# Design review: a minibinder against ribosomal protein uS9

A lysine at the end of a helix, with its long hydrocarbon stem and charged tip, is the landmark of this site on the target, small ribosomal subunit protein uS9.

Target sequence: MAKVQYYGTGRRKKSVARVRLVPGDGKIIINERELDDYFGLETLKTIVKQPLVLTDTLGKFDVLCKVAGGGYTGQAGAIRHGISRALLKFDEELRPALKKAGFLTRDPRMKERKKYGLKKARRAPQFSKR

Starting binder sequence: DALRRTIQRLADTLEAFFRGPSEALIREMEALRDEGIRTLEGSPDDDPPATRIFERNISRFIARMREELARRRRQ

That lysine is K100 of the target. All structures and binding effects described here were computed, and none was measured in a laboratory. Each mutant carried one substitution in the three-helix binder and was compared with the working design, the best sequence up to that point.

## 1. I58L

I58L exchanged isoleucine for its isomer in helix 3. The starting design had no reliable placement on the target, so I58 had no assignable contacts. The mutant was predicted to bind less avidly than the start and was set aside. Its placement was also uncertain, leaving the loss unexplained.

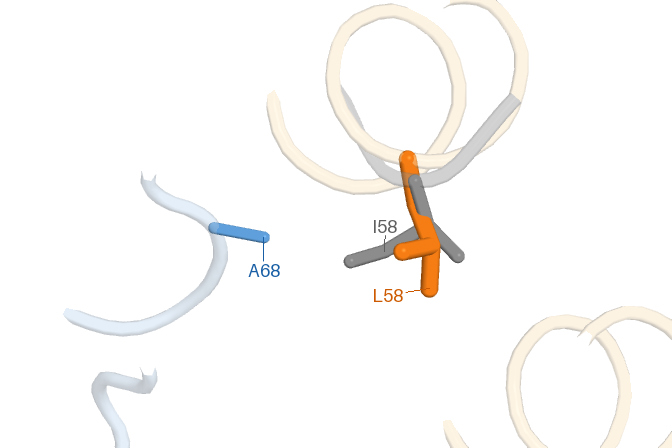
I58L near target A68, with the old binder laid onto the new pose, the old side chain in gray, the new one in orange and the target's residues in blue. In every panel, a dashed line is a polar contact in that particular model; some don't hold up in repeat predictions, and the text doesn't count them.

## 2. A11V

A11V enlarged a helix 1 alanine whose contacts were likewise unknown. Predicted affinity went up, and the mutant became the working design. The binder now took a defined position, with V11 against target T46, K49, Q50 and V53. The branched hydrocarbon probably filled space along this target helix that a methyl group could not.

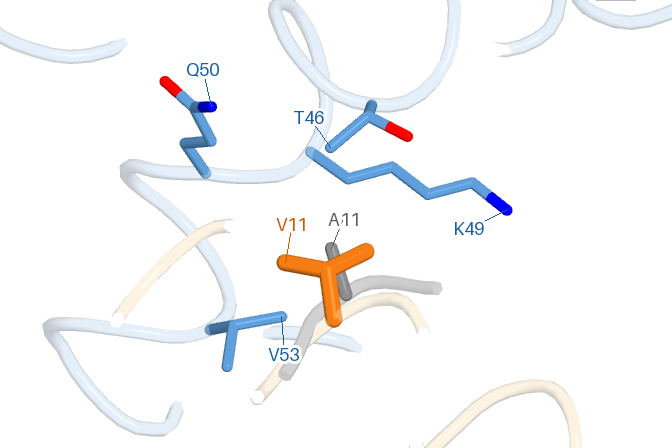
A11V with target T46, K49, Q50 and V53.

## 3. A50V

A50V made the same exchange in helix 3, where the alanine rested against target P96 and K100. The binder's modelled hold loosened sharply, and A50 stayed. The mutant could no longer be placed with confidence, which suggested that the surfaces met too closely here to admit a branched side chain.

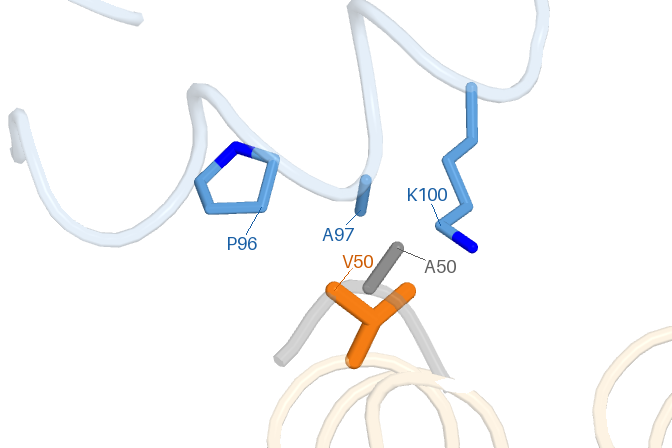
A50V with target P96, A97 and K100.

## 4. L40F

L40F put an aromatic ring in place of a helix 2 leucine that lay against target K100. With this substitution, affinity was expected to fall, and it was not kept. No dependable binding arrangement emerged. The rigid ring may have been too bulky for the space beside the lysine.

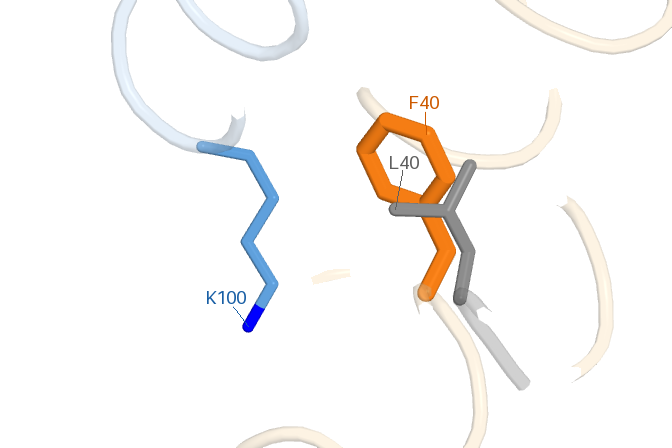
L40F with target K100.

## 5. D12Q

D12Q neutralized a helix 1 aspartate that only grazed target T46. Computed affinity increased over the working design, and the substitution was carried forward. Q12 also just brushed T46, while binder E15 lost its packing against target K49 and binder R56 lost a salt bridge to target E93. These contacts did not account for the gain.

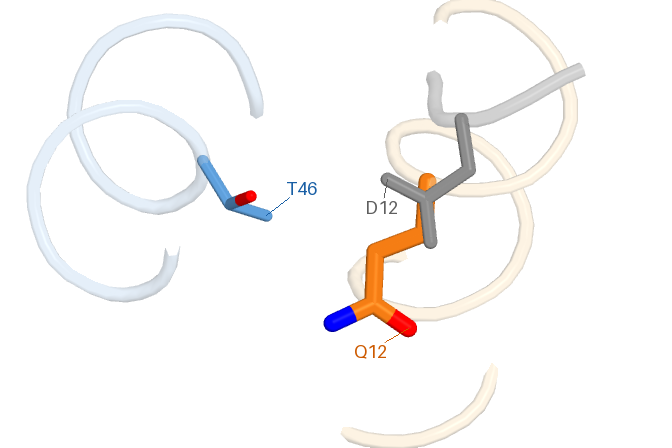
D12Q with target T46.

## 6. A50E

A50E introduced an acid where the binder's alanine met target P96 and K100. The mutant was predicted to bind far less avidly than the working design and was dropped. It had no trustworthy position on the target. Glutamate can pair with lysine, but here, as with valine, a lack of room was the likelier influence.

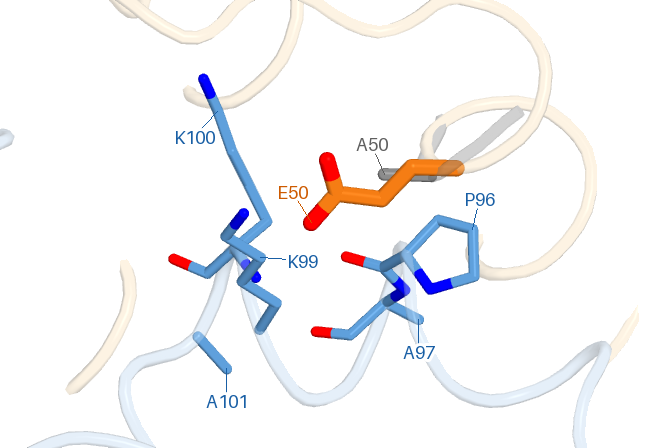
A50E, laid onto the earlier design's pose, with target P96, A97, K99, K100 and A101.

## 7. D1F

D1F replaced the binder's first residue, which had no consistent partner on the target. Predicted affinity went down steeply, so D1 remained. F1 did lie against target A101, G102 and P108, but that added contact offered no explanation for so large a loss.

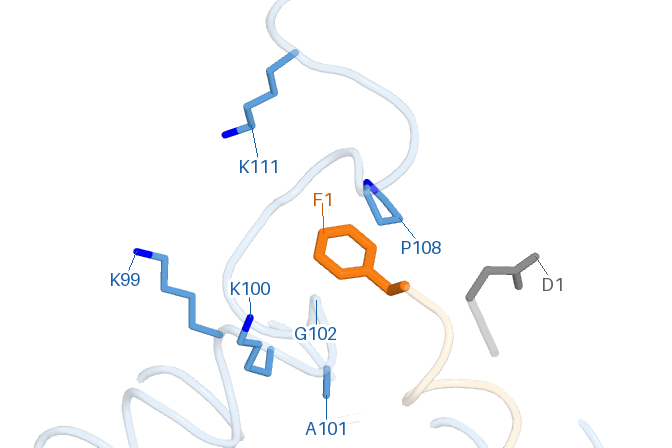
D1F with the target surface around A101, G102 and P108.

## 8. E15K

E15K reversed the charge of a helix 1 glutamate that formed a salt bridge with target K49 and sat near the like charge of target E42. The modelled hold became much looser, and the mutant was discarded. Its binding geometry was unresolved. A lysine facing K49 presumably turned attraction into repulsion, outweighing any benefit near E42.

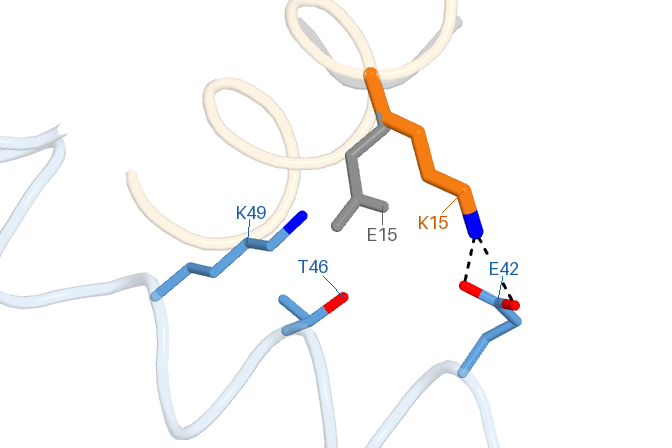
E15K with target E42, T46 and K49.

## 9. D45E

D45E lengthened an acidic loop residue that had a backbone hydrogen bond to target K100. Affinity was expected to hold steady, and D45 was retained. E45 made the same bond, as was reasonable for a main-chain interaction that depends little on side-chain length.

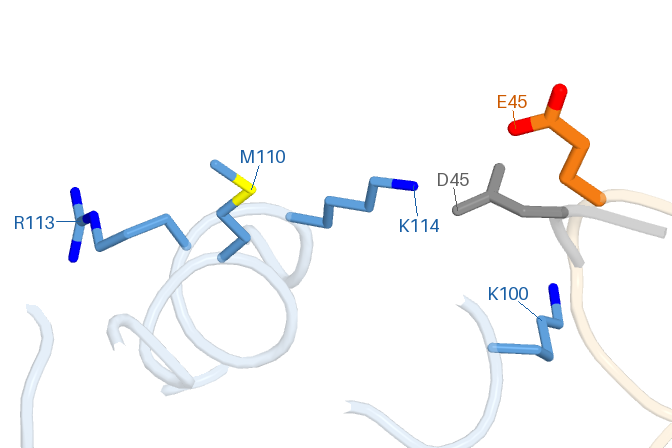
D45E with target K100, M110, R113 and K114.

## 10. L40I

L40I moved the branch point of the binder leucine that leaned on target K100. Computed affinity was maintained, and the working design stayed as it was. I40 met the same lysine, so an aliphatic side chain of equal size apparently fitted where the larger ring had not.

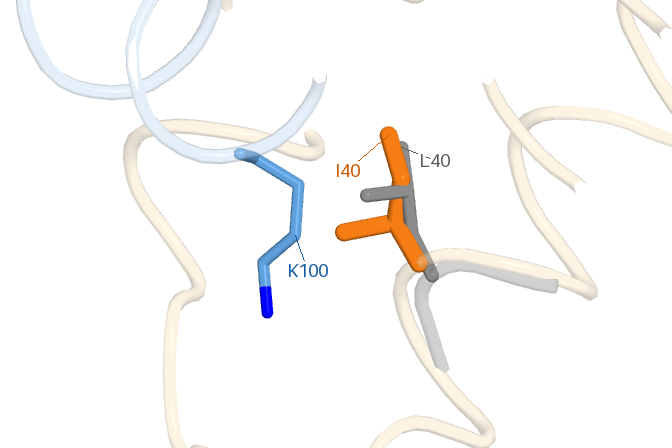
L40I with target K100.

## 11. R60D

R60D swapped a helix 3 arginine, in marginal contact with target D56, for an acid. The mutant was predicted to bind less avidly and was not pursued. D60 placed a negative charge close to that of D56, making repulsion the likely cost even at a position that had contributed little direct contact.

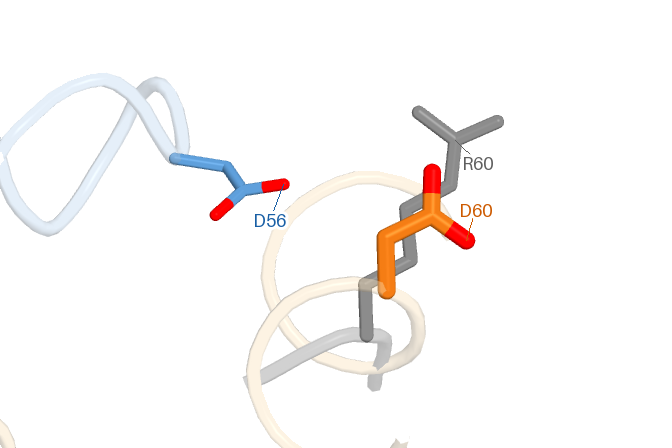
R60D with target D56.

## 12. E15V

E15V put a short hydrocarbon in place of the binder glutamate that paired with target K49 near target E42. Predicted affinity went down by a wide margin, and E15 stayed. V15 scarcely reached K49. Leaving that lysine without a polar partner probably cost much more than was recovered by removing the charge near E42.

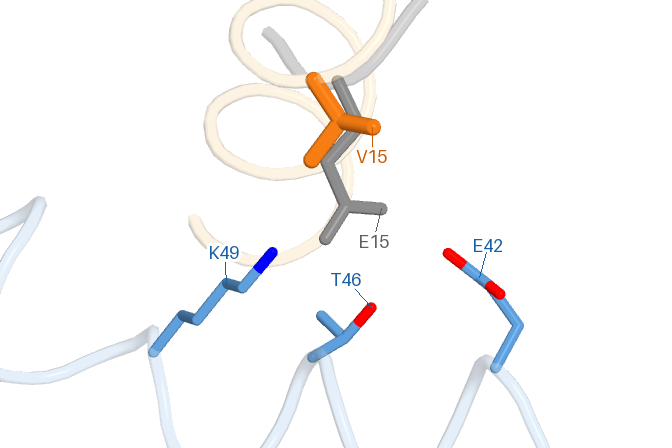
E15V with target E42, T46 and K49.

## 13. F61I

F61I trimmed a helix 3 phenylalanine that lay across target V53, D56 and L58. The binder's modelled hold tightened greatly, and this became the working design. I61 kept V53 and D56 but gave up L58, while binder E15 regained its packing against target K49. The smaller side chain may have let helices 1 and 3 seat better together.

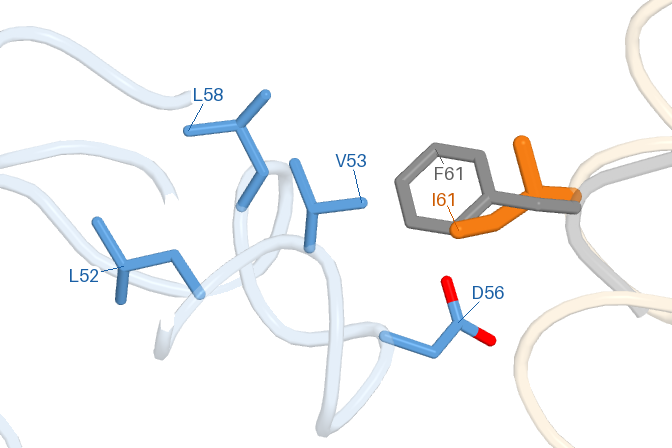
F61I with target L52, V53, D56 and L58.

## 14. R64P

R64P placed proline in helix 3, where arginine had formed a salt bridge with target D56. Affinity was expected to fall, and R64 was kept. P64 made no lasting contact with the target. The missing ion pair was a plausible cause, although proline's tendency to disrupt helices could also have contributed.

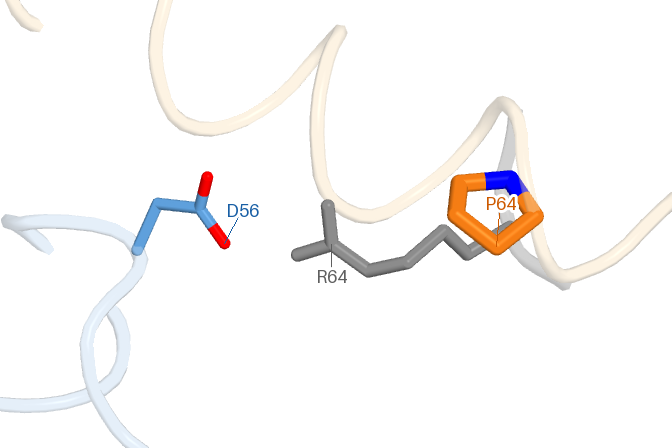
R64P with target D56.

## 15. L40Q

L40Q brought a polar amide to the binder position where leucine touched target K100. Computed affinity remained level with the working design, which kept its leucine. Q40 still rested on the lysine. Taken with isoleucine and phenylalanine, this suggested that size and shape mattered more here than hydrophobicity.

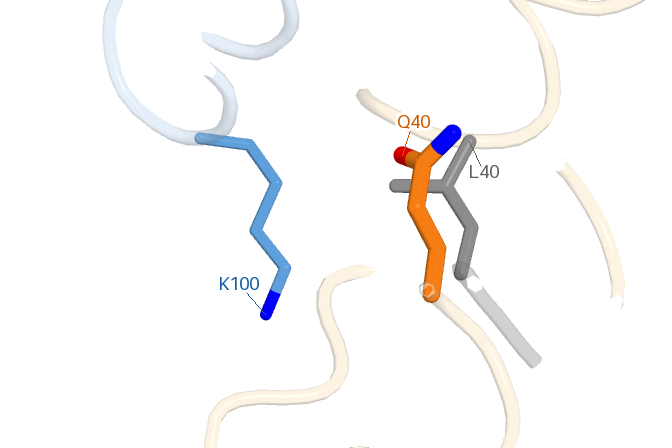
L40Q with target K100.

## 16. R4Q

R4Q replaced a helix 1 arginine that hydrogen-bonded to the backbone of target A101, lay against target F103 and formed a salt bridge with target E112. The mutant was predicted to bind much as the working design did and was not adopted. Q4 preserved the hydrogen bond and the packing without the salt bridge, implying that the ion pair added little.

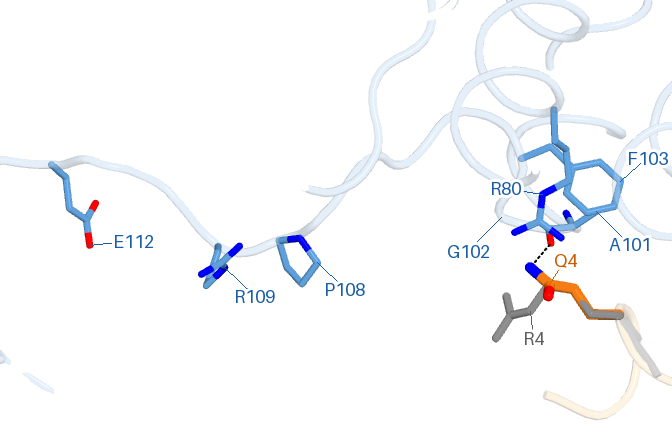
R4Q with target residues including R80, A101, F103 and E112.

## 17. S43A

S43A removed the hydroxyl from a binder loop serine in glancing contact with target K100. Predicted affinity stayed about the same, and serine remained. A43 had no persistent target contact, so the original light touch seemed dispensable in this background.

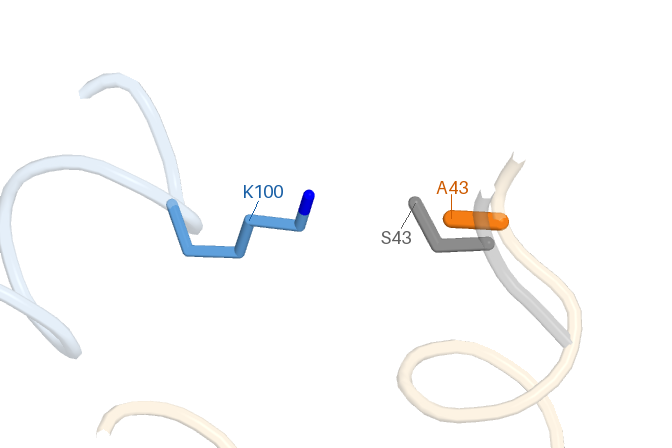
S43A with target K100.

## 18. Q8S

Q8S shortened a helix 1 glutamine that sat against target T46. The modelled hold tightened, and the substitution entered the working design. S8 hydrogen-bonded to target Q50 instead, while binder R4 came near the like charge of target R80. A bond from a short side chain with little flexibility to lose may have outweighed that repulsion.

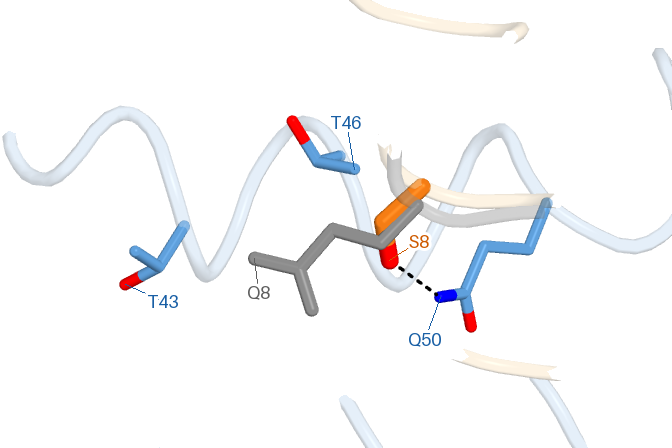
Q8S with target T43, T46 and Q50.

## 19. E15Q

E15Q converted the binder's glutamate to its amide; E15 had lain along target K49 and formed a salt bridge with it, close to target E42. Affinity was expected to hold steady, and E15 was retained. Q15 kept the packing and hydrogen-bonded to K49. The position therefore seemed to need a polar partner for the lysine more than a negative charge, though lysine and valine had been tried in an earlier background.

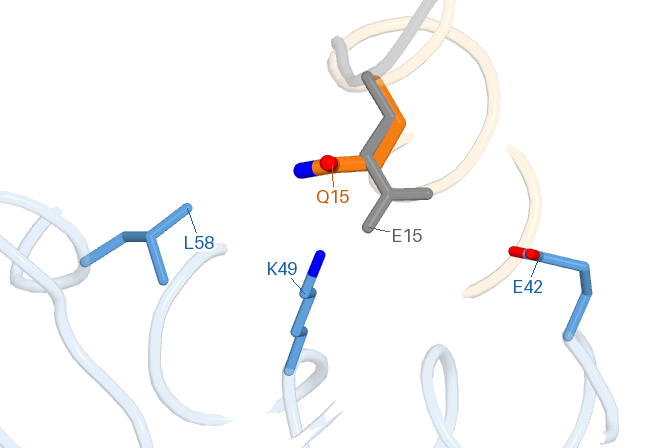
E15Q with target E42, K49 and L58.

## The resulting design

The best design overall was mutant 18, which combined Q8S, A11V, D12Q and F61I. Its predicted binding was far better than that of the start, and its interface was modelled with confidence.

Final binder sequence: DALRRTISRLVQTLEAFFRGPSEALIREMEALRDEGIRTLEGSPDDDPPATRIFERNISRIIARMREELARRRRQ

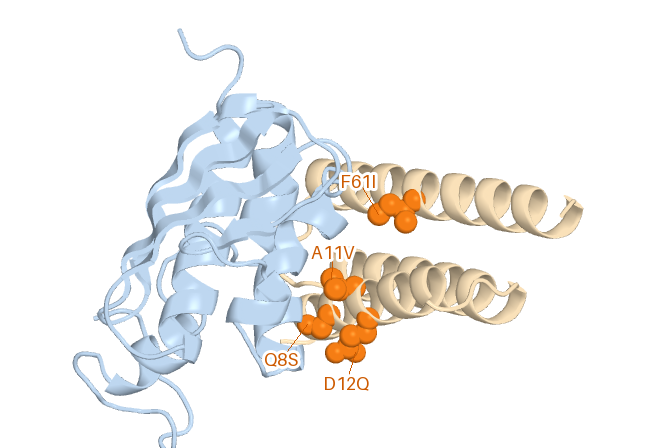
The whole final complex, with the target in pale blue, the binder in pale orange and the side chains that differ from the start as orange spheres.

## What this target wants from a binder

On binder helix 1, the predictions favored a compact hydrophobe, V11, against the target stretch from T46 to V53, and a small hydrogen-bonding residue, S8, beside target Q50. Binder position 15 did best with glutamate or glutamine, both able to reach target K49 and accept a hydrogen bond. Either arginine or glutamine served at position 4, against target A101 and F103, and glutamine was preferred to aspartate at position 12 for no evident structural reason.

Around target K100, the predictions favored a close fit: alanine at binder position 50, and a medium-sized side chain such as leucine, isoleucine or glutamine at position 40. The binder loop tolerated conservative changes at positions 43 and 45. Near target V53 and D56, isoleucine was strongly preferred to phenylalanine at binder position 61, and the arginines at 60 and 64 suited the nearby acid. Binder L3, I7, P49, I53, F54 and N57 also lined the final interface, but they were never varied.

The modelled results argued against enlarging binder position 50, placing lysine or valine at 15, and introducing phenylalanine at 1 or 40. They also disfavored an acid at 60, proline at 64 and, with no reliable structure to support it, leucine at 58.